Biochemist: The site mixes exposed hydrophobic side chains, charged groups and a strand with backbone available for hydrogen bonding. How does a nanobody cover the greasy parts while satisfying the polar ones?

The target is a GntR family transcriptional regulator from Actinomycetes: MPESRGSSDSPYRQLRARIVGGDYPPGTLLVPANVGADLGVSRTPVREAMMRLEIEGLMTKESRGFVVRMRTPEEILDICEARIALEATVARSAAARRTDFDLAKLQHLLESTRGLNGQERLDRHAQWHVALRHAAHNTTALELMALLDARLRVYDGAVSRTRDNLDLIEQEHTQIFEAIRDRDPERAAKTMETHQSRTRDLRLAEMTHRR

The starting nanobody is: QVQLVESGGGLVQPGGSLRLSCAASGFTSFSNSIVALGWFRQAPGQGLEAVAAINRRIGNTYYADSVKGRFTISRDNSKNTLYLQMNSLRAEDTAVYYCAAANVVLTLDAEYYQYWGQGTLVTVSS

This is the structural model for those sequences.
Amino acid sequence: MPESRGSSDSPYRQLRARIVGGDYPPGTLLVPANVGADLGVSRTPVREAMMRLEIEGLMTKESRGFVVRMRTPEEILDICEARIALEATVARSAAARRTDFDLAKLQHLLESTRGLNGQERLDRHAQWHVALRHAAHNTTALELMALLDARLRVYDGAVSRTRDNLDLIEQEHTQIFEAIRDRDPERAAKTMETHQSRTRDLRLAEMTHRR
Amino acid sequence: QVQLVESGGGLVQPGGSLRLSCAASGFTSFSNSIVALGWFRQAPGQGLEAVAAINRRIGNTYYADSVKGRFTISRDNSKNTLYLQMNSLRAEDTAVYYCAAANVVLTLDAEYYQYWGQGTLVTVSS
Repeated sequence: MPESRGSSDSPYRQLRARIVGGDYPPGTLLVPANVGADLGVSRTPVREAMMRLEIEGLMTKESRGFVVRMRTPEEILDICEARIALEATVARSAAARRTDFDLAKLQHLLESTRGLNGQERLDRHAQWHVALRHAAHNTTALELMALLDARLRVYDGAVSRTRDNLDLIEQEHTQIFEAIRDRDPERAAKTMETHQSRTRDLRLAEMTHRR
Repeated sequence: QVQLVESGGGLVQPGGSLRLSCAASGFTSFSNSIVALGWFRQAPGQGLEAVAAINRRIGNTYYADSVKGRFTISRDNSKNTLYLQMNSLRAEDTAVYYCAAANVVLTLDAEYYQYWGQGTLVTVSS
């Protein structure tokens, strides 16, 4: 049996989760020796994990170690623009290519948000997006979407977890689901584009509000 | 601008207890990047020594070997306050105690700490 929750996780997975989850916010300095002590491992696998995270665009090498990458609002909106275009294409492909199993999984995940709130509800909606990307049956798009998502999740704010926003997400996901169920690629793409554009605008509003 | 102000220092007998506080102001303008909070001390005629550090977001802690088991670091993020509970005090704990803050994951290396208080004197004497 495993010794602890963290004994089977790589330093890479642990660091990535902390960055994306906000435990290491943008601008945090990670010195490999200090992180190694914190995680109970030597600094070599930590440095290797940080190099992977730098390639992924989540960290930047600096003179004293690695820093959780800070992005300007413009850089964040550029990522949102790329994500809007790609996920609209993914939704189009899902409507054309989904299996009945894919559809059942999408429906189950959407229904499973009932009774959830806050971060748990937001995470379930993120799982729904992952299932939608699998339903597109395009491995390259799946990988690129995961990359863009990781970069953006660092900037999820408190407003994204509000009941009002989570209710809107559910309505928007339902509209996209219906287009996919009906095998209507253009409606799937358009409803996804609208959903992702609203999400971009929410991030922009949160970034300016924090100032 | 960040300001750190220590309080709670004083004279205490060996074996006694003392609780230090560090009040922060101006913290909200950079609180997104501040991760490490720490206590350091300087005894007369000696260099700066790390005492304890805490990650304000995760809550994990580090202690110098000389204080482990006797001292407890904690924080109250709602009040922007860092604490050091010092029990079983010894004469060698006599020092000026400083609180500090940094944007580093967690370290006992004073070099990484950007913001420092003015210090509070703790004297352990009969």

Structural biologist: The structures and binding effects here are model predictions, so experiments might show something different. Numbering runs sequentially along each chain, with no antibody scheme.

At the start, the binder's CDR3 pairs with the backbone of target Leu29, CDR1 meets target Pro25 and Thr28, and CDR2 reaches target Asp23 and Asp38. Each candidate is made from, and compared with, the best design so far, the template.

Biochemist: After V35S/R57Y, does the binder attach better than before?

Structural biologist: No, it is predicted to attach far less well. Binder Val35 rests on target Pro25 and Thr28, and binder Arg57 on target Asp23 and Pro25. The candidate has no reliable placement. It gives up both a hydrophobic side chain and a positive charge, and either could matter.

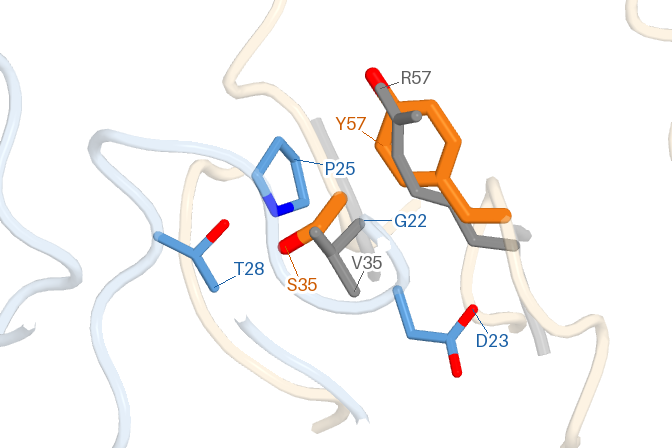
V35S/R57Y near target Asp23, Pro25 and Thr28, with old side chains gray, new ones orange and target residues blue. These views use one predicted model apiece and draw its polar contacts as dashes; some don't hold up in repeat predictions, and the text doesn't count them.

Biochemist: How would you describe the impact of N32Y/A110P?

Structural biologist: Negative, by the prediction. Binder Asn32 only grazes target Pro25 and binder Ala110 has no lasting contact, yet the candidate's position becomes uncertain. Those contacts don't explain the loss, though tyrosine's bulk or proline's rigidity might disturb the loops.

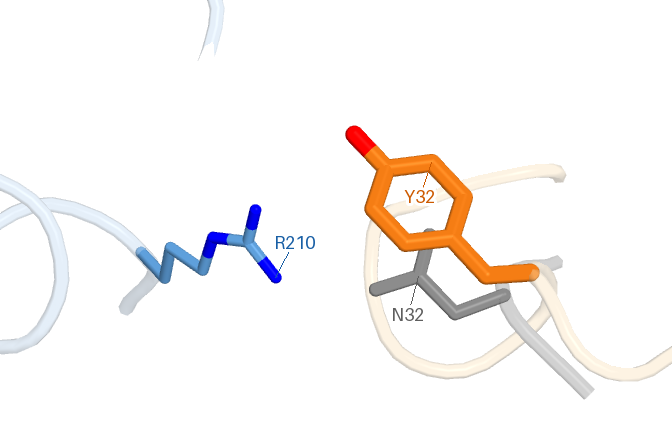
N32Y with target Arg210.

Biochemist: Your verdict on L106F: tighter, looser or the same?

Structural biologist: Much looser, as modelled. Binder Leu106 just brushes target Asn34, and with phenylalanine no convincing complex emerges. A rigid aromatic ring may not fit this part of CDR3.

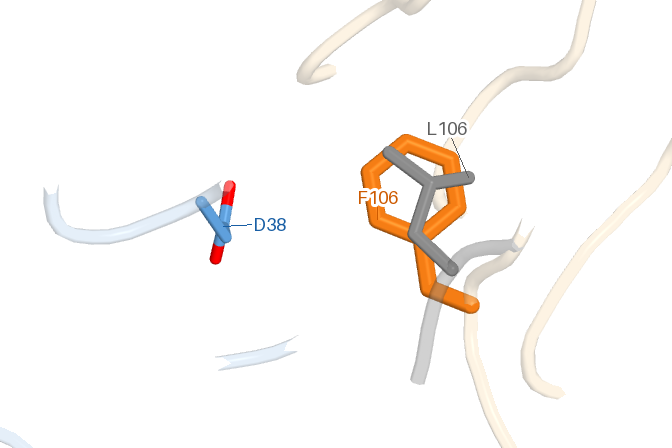
L106F near target Asp38, with the candidate laid onto the template's pose.

Biochemist: Does it attach better with L106G?

Structural biologist: No, predicted binding is about as before, so the template stays. Glycine keeps the faint contact with target Asn34, while binder Tyr62 shifts its hydrogen bond from the backbone of target Asp38 to the side chain. The leucine side chain seems to contribute little in this template.

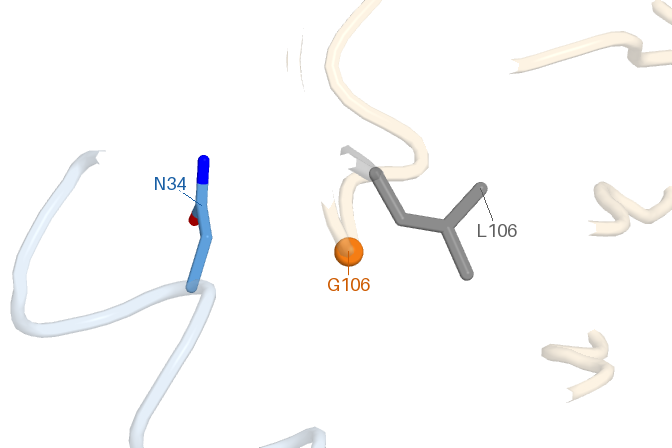
L106G beside target Asn34.

Biochemist: What is the impact of Y112I?

Structural biologist: Strongly negative, in the prediction. Binder Tyr112 lies against target Leu29, Val31 and Arg64, whereas the isoleucine candidate finds no dependable position. A broad ring can cover both hydrophobic residues and part of an arginine, a span isoleucine probably cannot match.

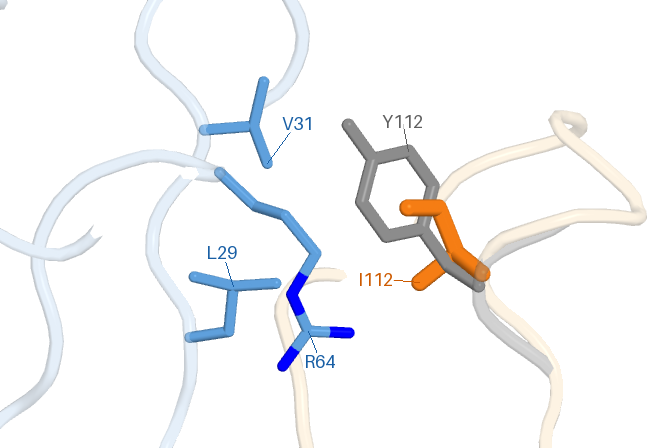
Y112I with target Leu29, Val31 and Arg64, the candidate overlaid on the template's pose.

Biochemist: Is R57N tighter, looser or the same?

Structural biologist: Far looser, as computed. The arginine's contacts with target Asp23 and Pro25 give way to an uncertain arrangement. Asparagine is short and neutral, so it plausibly lacks both the reach to the proline and the attraction to the aspartate.

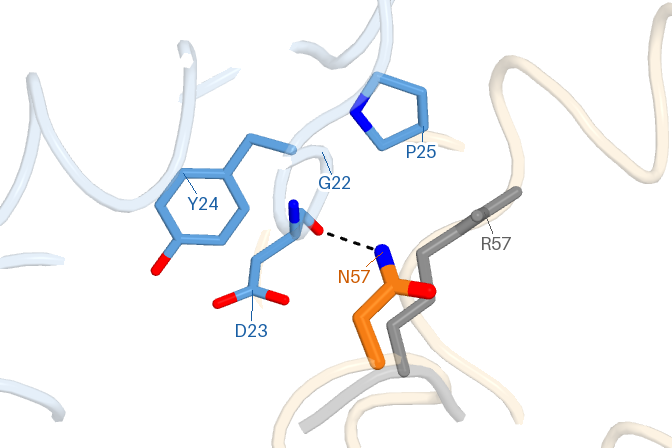
R57N beside target Gly22, Asp23, Tyr24 and Pro25.

Biochemist: And does R57E attach better than the template?

Structural biologist: No, it is expected to attach much less well, and its placement is unreliable. Glutamate is longer than asparagine, but it would put a negative charge beside target Asp23, where arginine offers a complementary one.

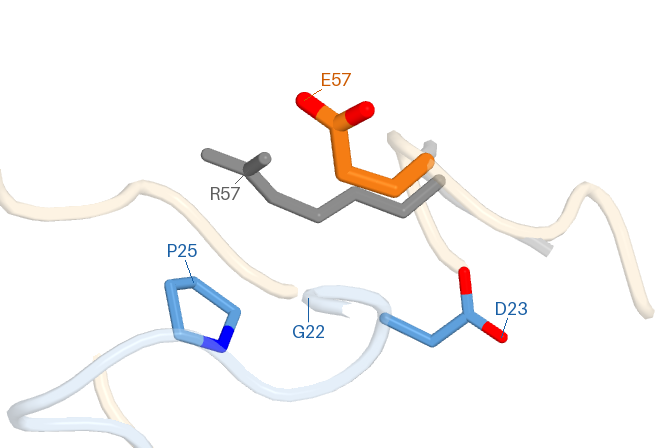
R57E near target Gly22, Asp23 and Pro25, with the candidate laid onto the template's pose.

Biochemist: How does S33G affect binding?

Structural biologist: Negatively, the prediction says. Binder Ser33 only skims target Pro25, Pro26 and Thr28, but with glycine the complex is poorly defined. Such light contacts explain little; extra flexibility in CDR1 is one possibility.

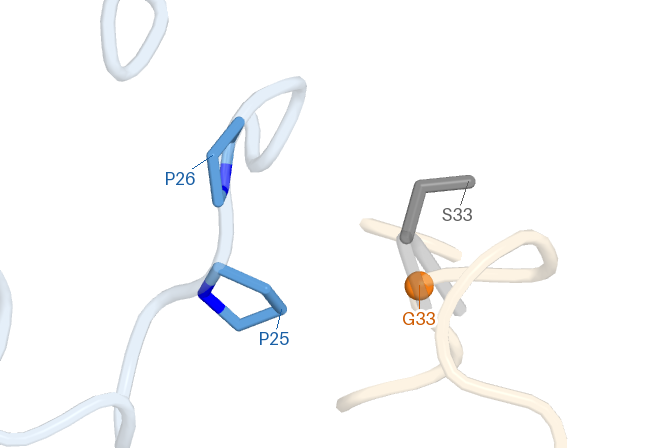
S33G beside target Pro25 and Pro26.

Biochemist: What is the verdict on V105A?

Structural biologist: Tighter, as predicted binding goes, and this becomes the template. Alanine keeps the backbone hydrogen bond with target Leu29 and the packing against target Tyr24 and Leu30, but no longer reaches the target's Val35. Binder Thr107 gains packing on target Asn34, while binder Ile58 loses contact with target Tyr24. The smaller side chain may let CDR3 sit more comfortably along the strand.

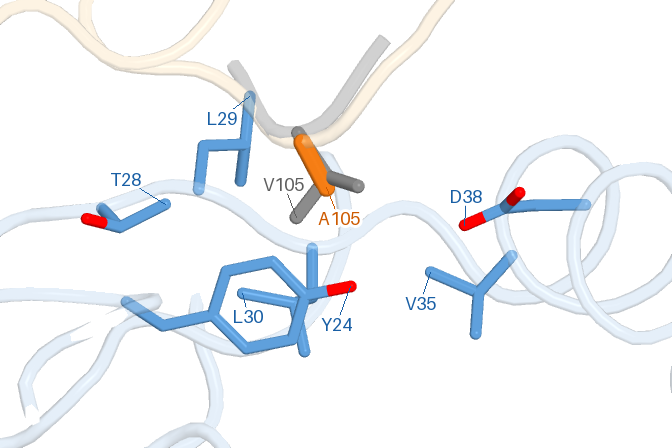
V105A among target Tyr24, Leu29, Leu30 and Val35.

Biochemist: Does the binder attach better after S33N/Y62T?

Structural biologist: Yes, it is predicted to, and both mutations carry forward. Binder Asn33 lightly touches target Pro25 and Pro26, where serine in this template brushes only Pro25. Binder Tyr62 by now just rests on target Ala37, and threonine makes no consistent contact. These changes don't explain the gain, and neither mutation can take the credit alone.

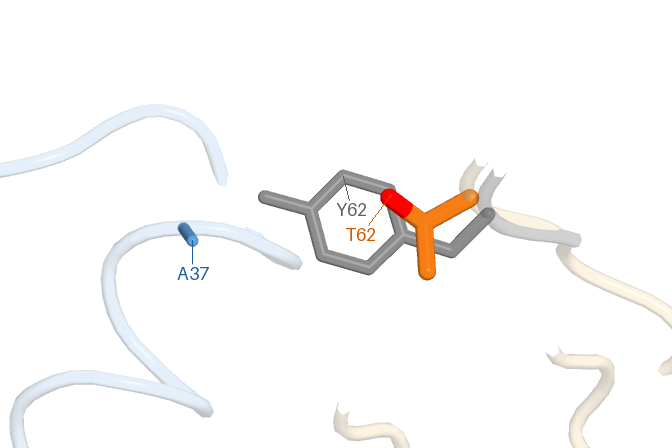
Y62T with target Ala37.

Biochemist: How would you describe the effect of N55D?

Structural biologist: Positive, as modelled, so it joins the template. Aspartate, like asparagine, only grazes target Tyr24. However, binder Val35 and Ile58 now both lie against that tyrosine, while binder Arg57 loses a hydrogen bond to the backbone of target Gly22. The benefit may be indirect, through how the loops settle around the ring.

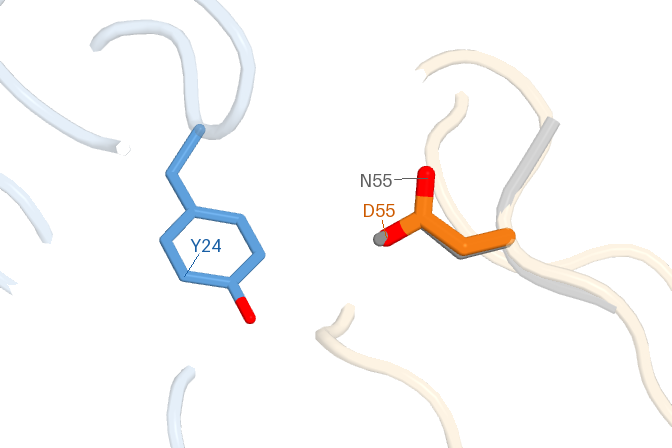
N55D beside target Tyr24.

Biochemist: Tighter, looser or the same with A102G/L106M?

Structural biologist: Much looser, by prediction, with no trustworthy placement. Binder Ala102 has no regular target contact, but binder Leu106 now leans on target Asp38. Glycine could slacken the loop, or methionine could fit poorly; this pair cannot tell us which.

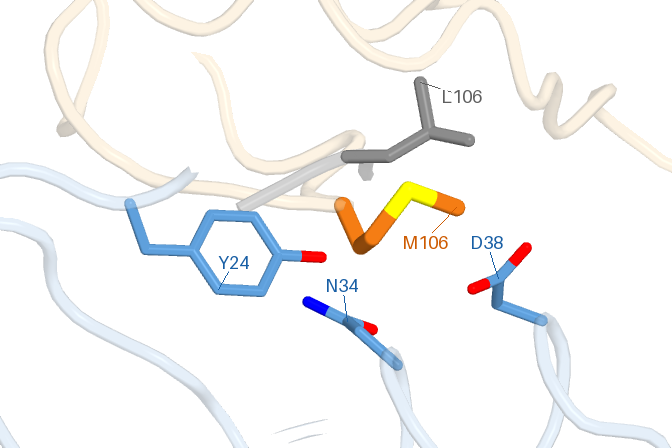
L106M among target Tyr24, Asn34 and Asp38.

Biochemist: Does N60Y make it attach better?

Structural biologist: No, computed binding is far weaker. Binder Asn60 hydrogen-bonds to target Asp38, and the tyrosine candidate has no well-defined position. A compact amide suits that carboxylate, whereas tyrosine probably carries its donor too far out and crowds the site.

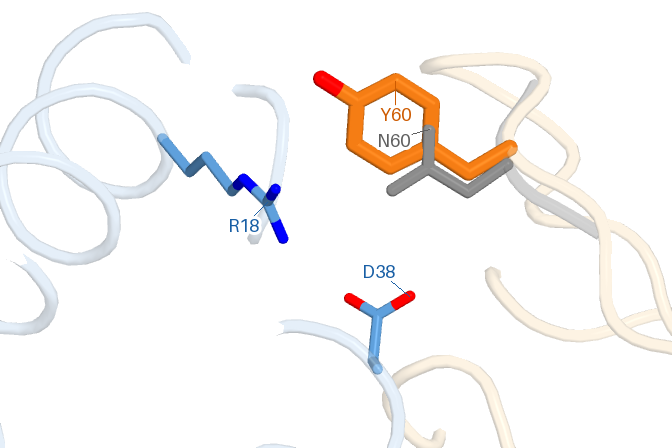
N60Y with target Arg18 and Asp38.

Biochemist: What impact does E111R have?

Structural biologist: A strongly negative one is predicted. Binder Glu111 sits at the fringe of target Arg64. With arginine, the nanobody adopts a different pose, where the new side chain skims target Thr72 and Pro73. Repulsion between the two arginines may disfavor the original arrangement.

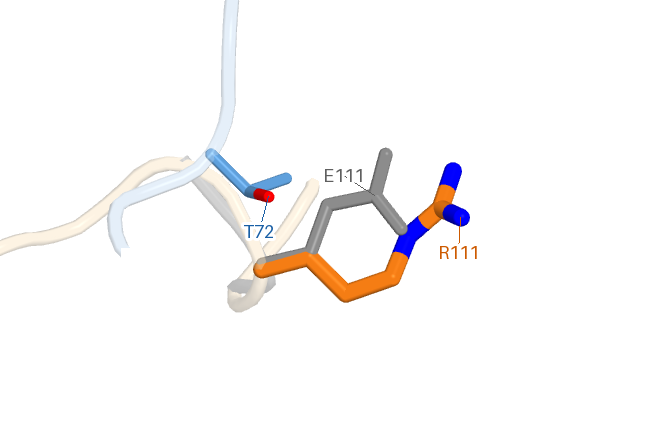
E111R with target Thr72, the template laid onto the candidate's pose.

Biochemist: Your verdict on R57Y/Y112I?

Structural biologist: Far looser in the model, with no credible complex. The pair replaces the arginine lying on target Asp23 and Pro25, and the tyrosine covering target Leu29, Val31 and Arg64. Y112I is already damaging alone in the starting design, so the share due to R57Y is unknown.

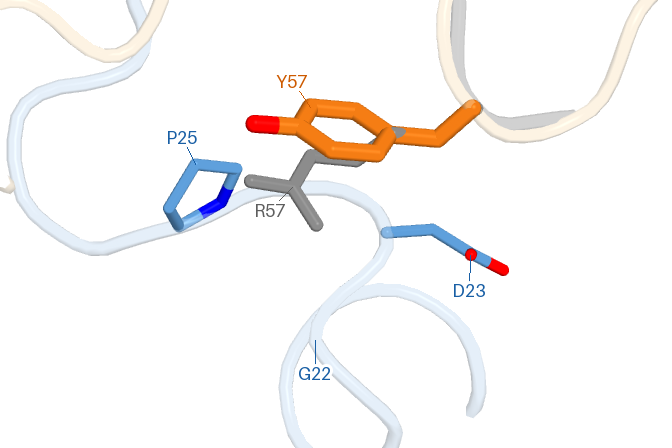
R57Y near target Gly22, Asp23 and Pro25, with the candidate overlaid on the template's pose.

Biochemist: Is attachment better after A105I/L106V?

Structural biologist: No, it is predicted to be much poorer. Binder Ile105 keeps alanine's contacts and adds target Asn34, Val35 and Asp38. Meanwhile binder Val106 only brushes target Asn34 and Asp38, giving up leucine's packing, and binder Asp109 loses its hydrogen bond to target Asn34. More contact need not mean a better fit: isoleucine may wedge the loop outward, though its effect isn't isolated.

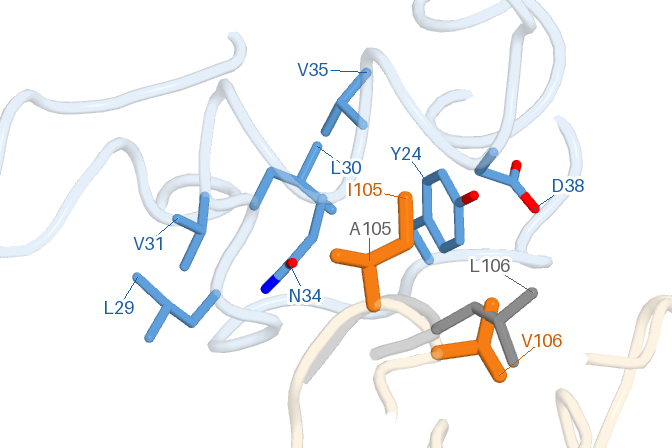
A105I/L106V among target Tyr24, Leu29, Leu30, Asn34, Val35 and Asp38.

Biochemist: How would you describe the impact of F30Y/L106V?

Structural biologist: Negative, as computed. Neither aromatic residue at binder position 30 holds a contact with the target, and binder Val106 rests on target Asp38 as leucine does. The contacts leave this loss unexplained.

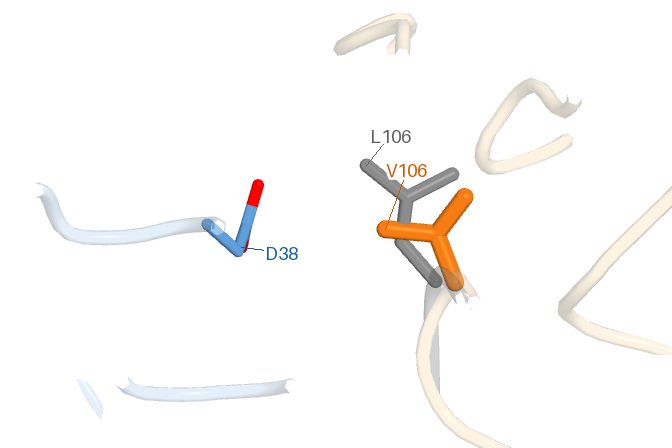
L106V beside target Asp38.

Biochemist: Which design comes out best overall?

Structural biologist: The one carrying S33N/N55D/Y62T/V105A. It is predicted to bind far better than the start, with moderate confidence in the modelled interface.

Its sequence is: QVQLVESGGGLVQPGGSLRLSCAASGFTSFSNNIVALGWFRQAPGQGLEAVAAIDRRIGNTTYADSVKGRFTISRDNSKNTLYLQMNSLRAEDTAVYYCAAANVALTLDAEYYQYWGQGTLVTVSS

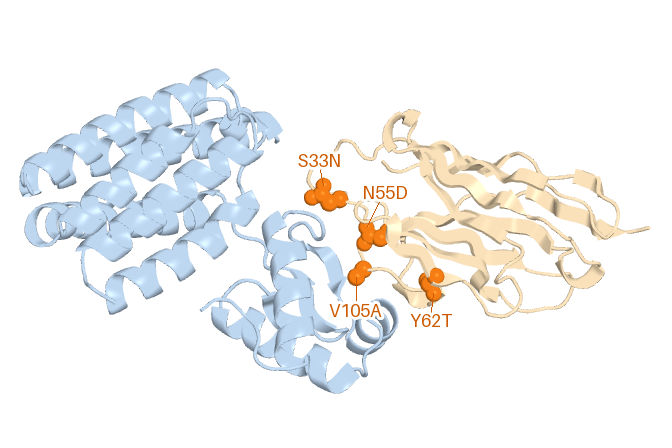
The whole final complex, with the target pale blue, the binder pale orange and side chains that differ from the start as orange spheres.

Biochemist: So what does this target want from a binder?

Structural biologist: The predictions favor a CDR3 that pairs with the backbone of target Leu29 through binder positions 103 and 105, with a small alanine preferred over valine at 105. Binder Asn103 adds hydrogen bonds to target Gly27 and Thr28, while binder Val104 and the aromatic Tyr112 cover target Leu29.

Around target Tyr24 and Pro25, the favored design uses the binder's hydrophobic Val35 and Ile58, with its long, positive Arg57 beside target Asp23. Compact polar side chains supply further hydrogen bonds: binder Asn60 to target Asp38, and binder Thr107 and Asp109 to target Asn34. The binder's Asp55, and its Asn33 and Thr62 as a pair, are favored despite little direct contact.

On the binder, the predictions argue against asparagine or glutamate at 57, tyrosine at 60, arginine at 111, isoleucine at 112 and glycine at 33. At 106, leucine is the safest choice: glycine is tolerated in the starting design, phenylalanine is not, and methionine and valine appear only in losing pairs. Overall, they favor close backbone pairing and complementary charges, without extra bulk in the middle of CDR3.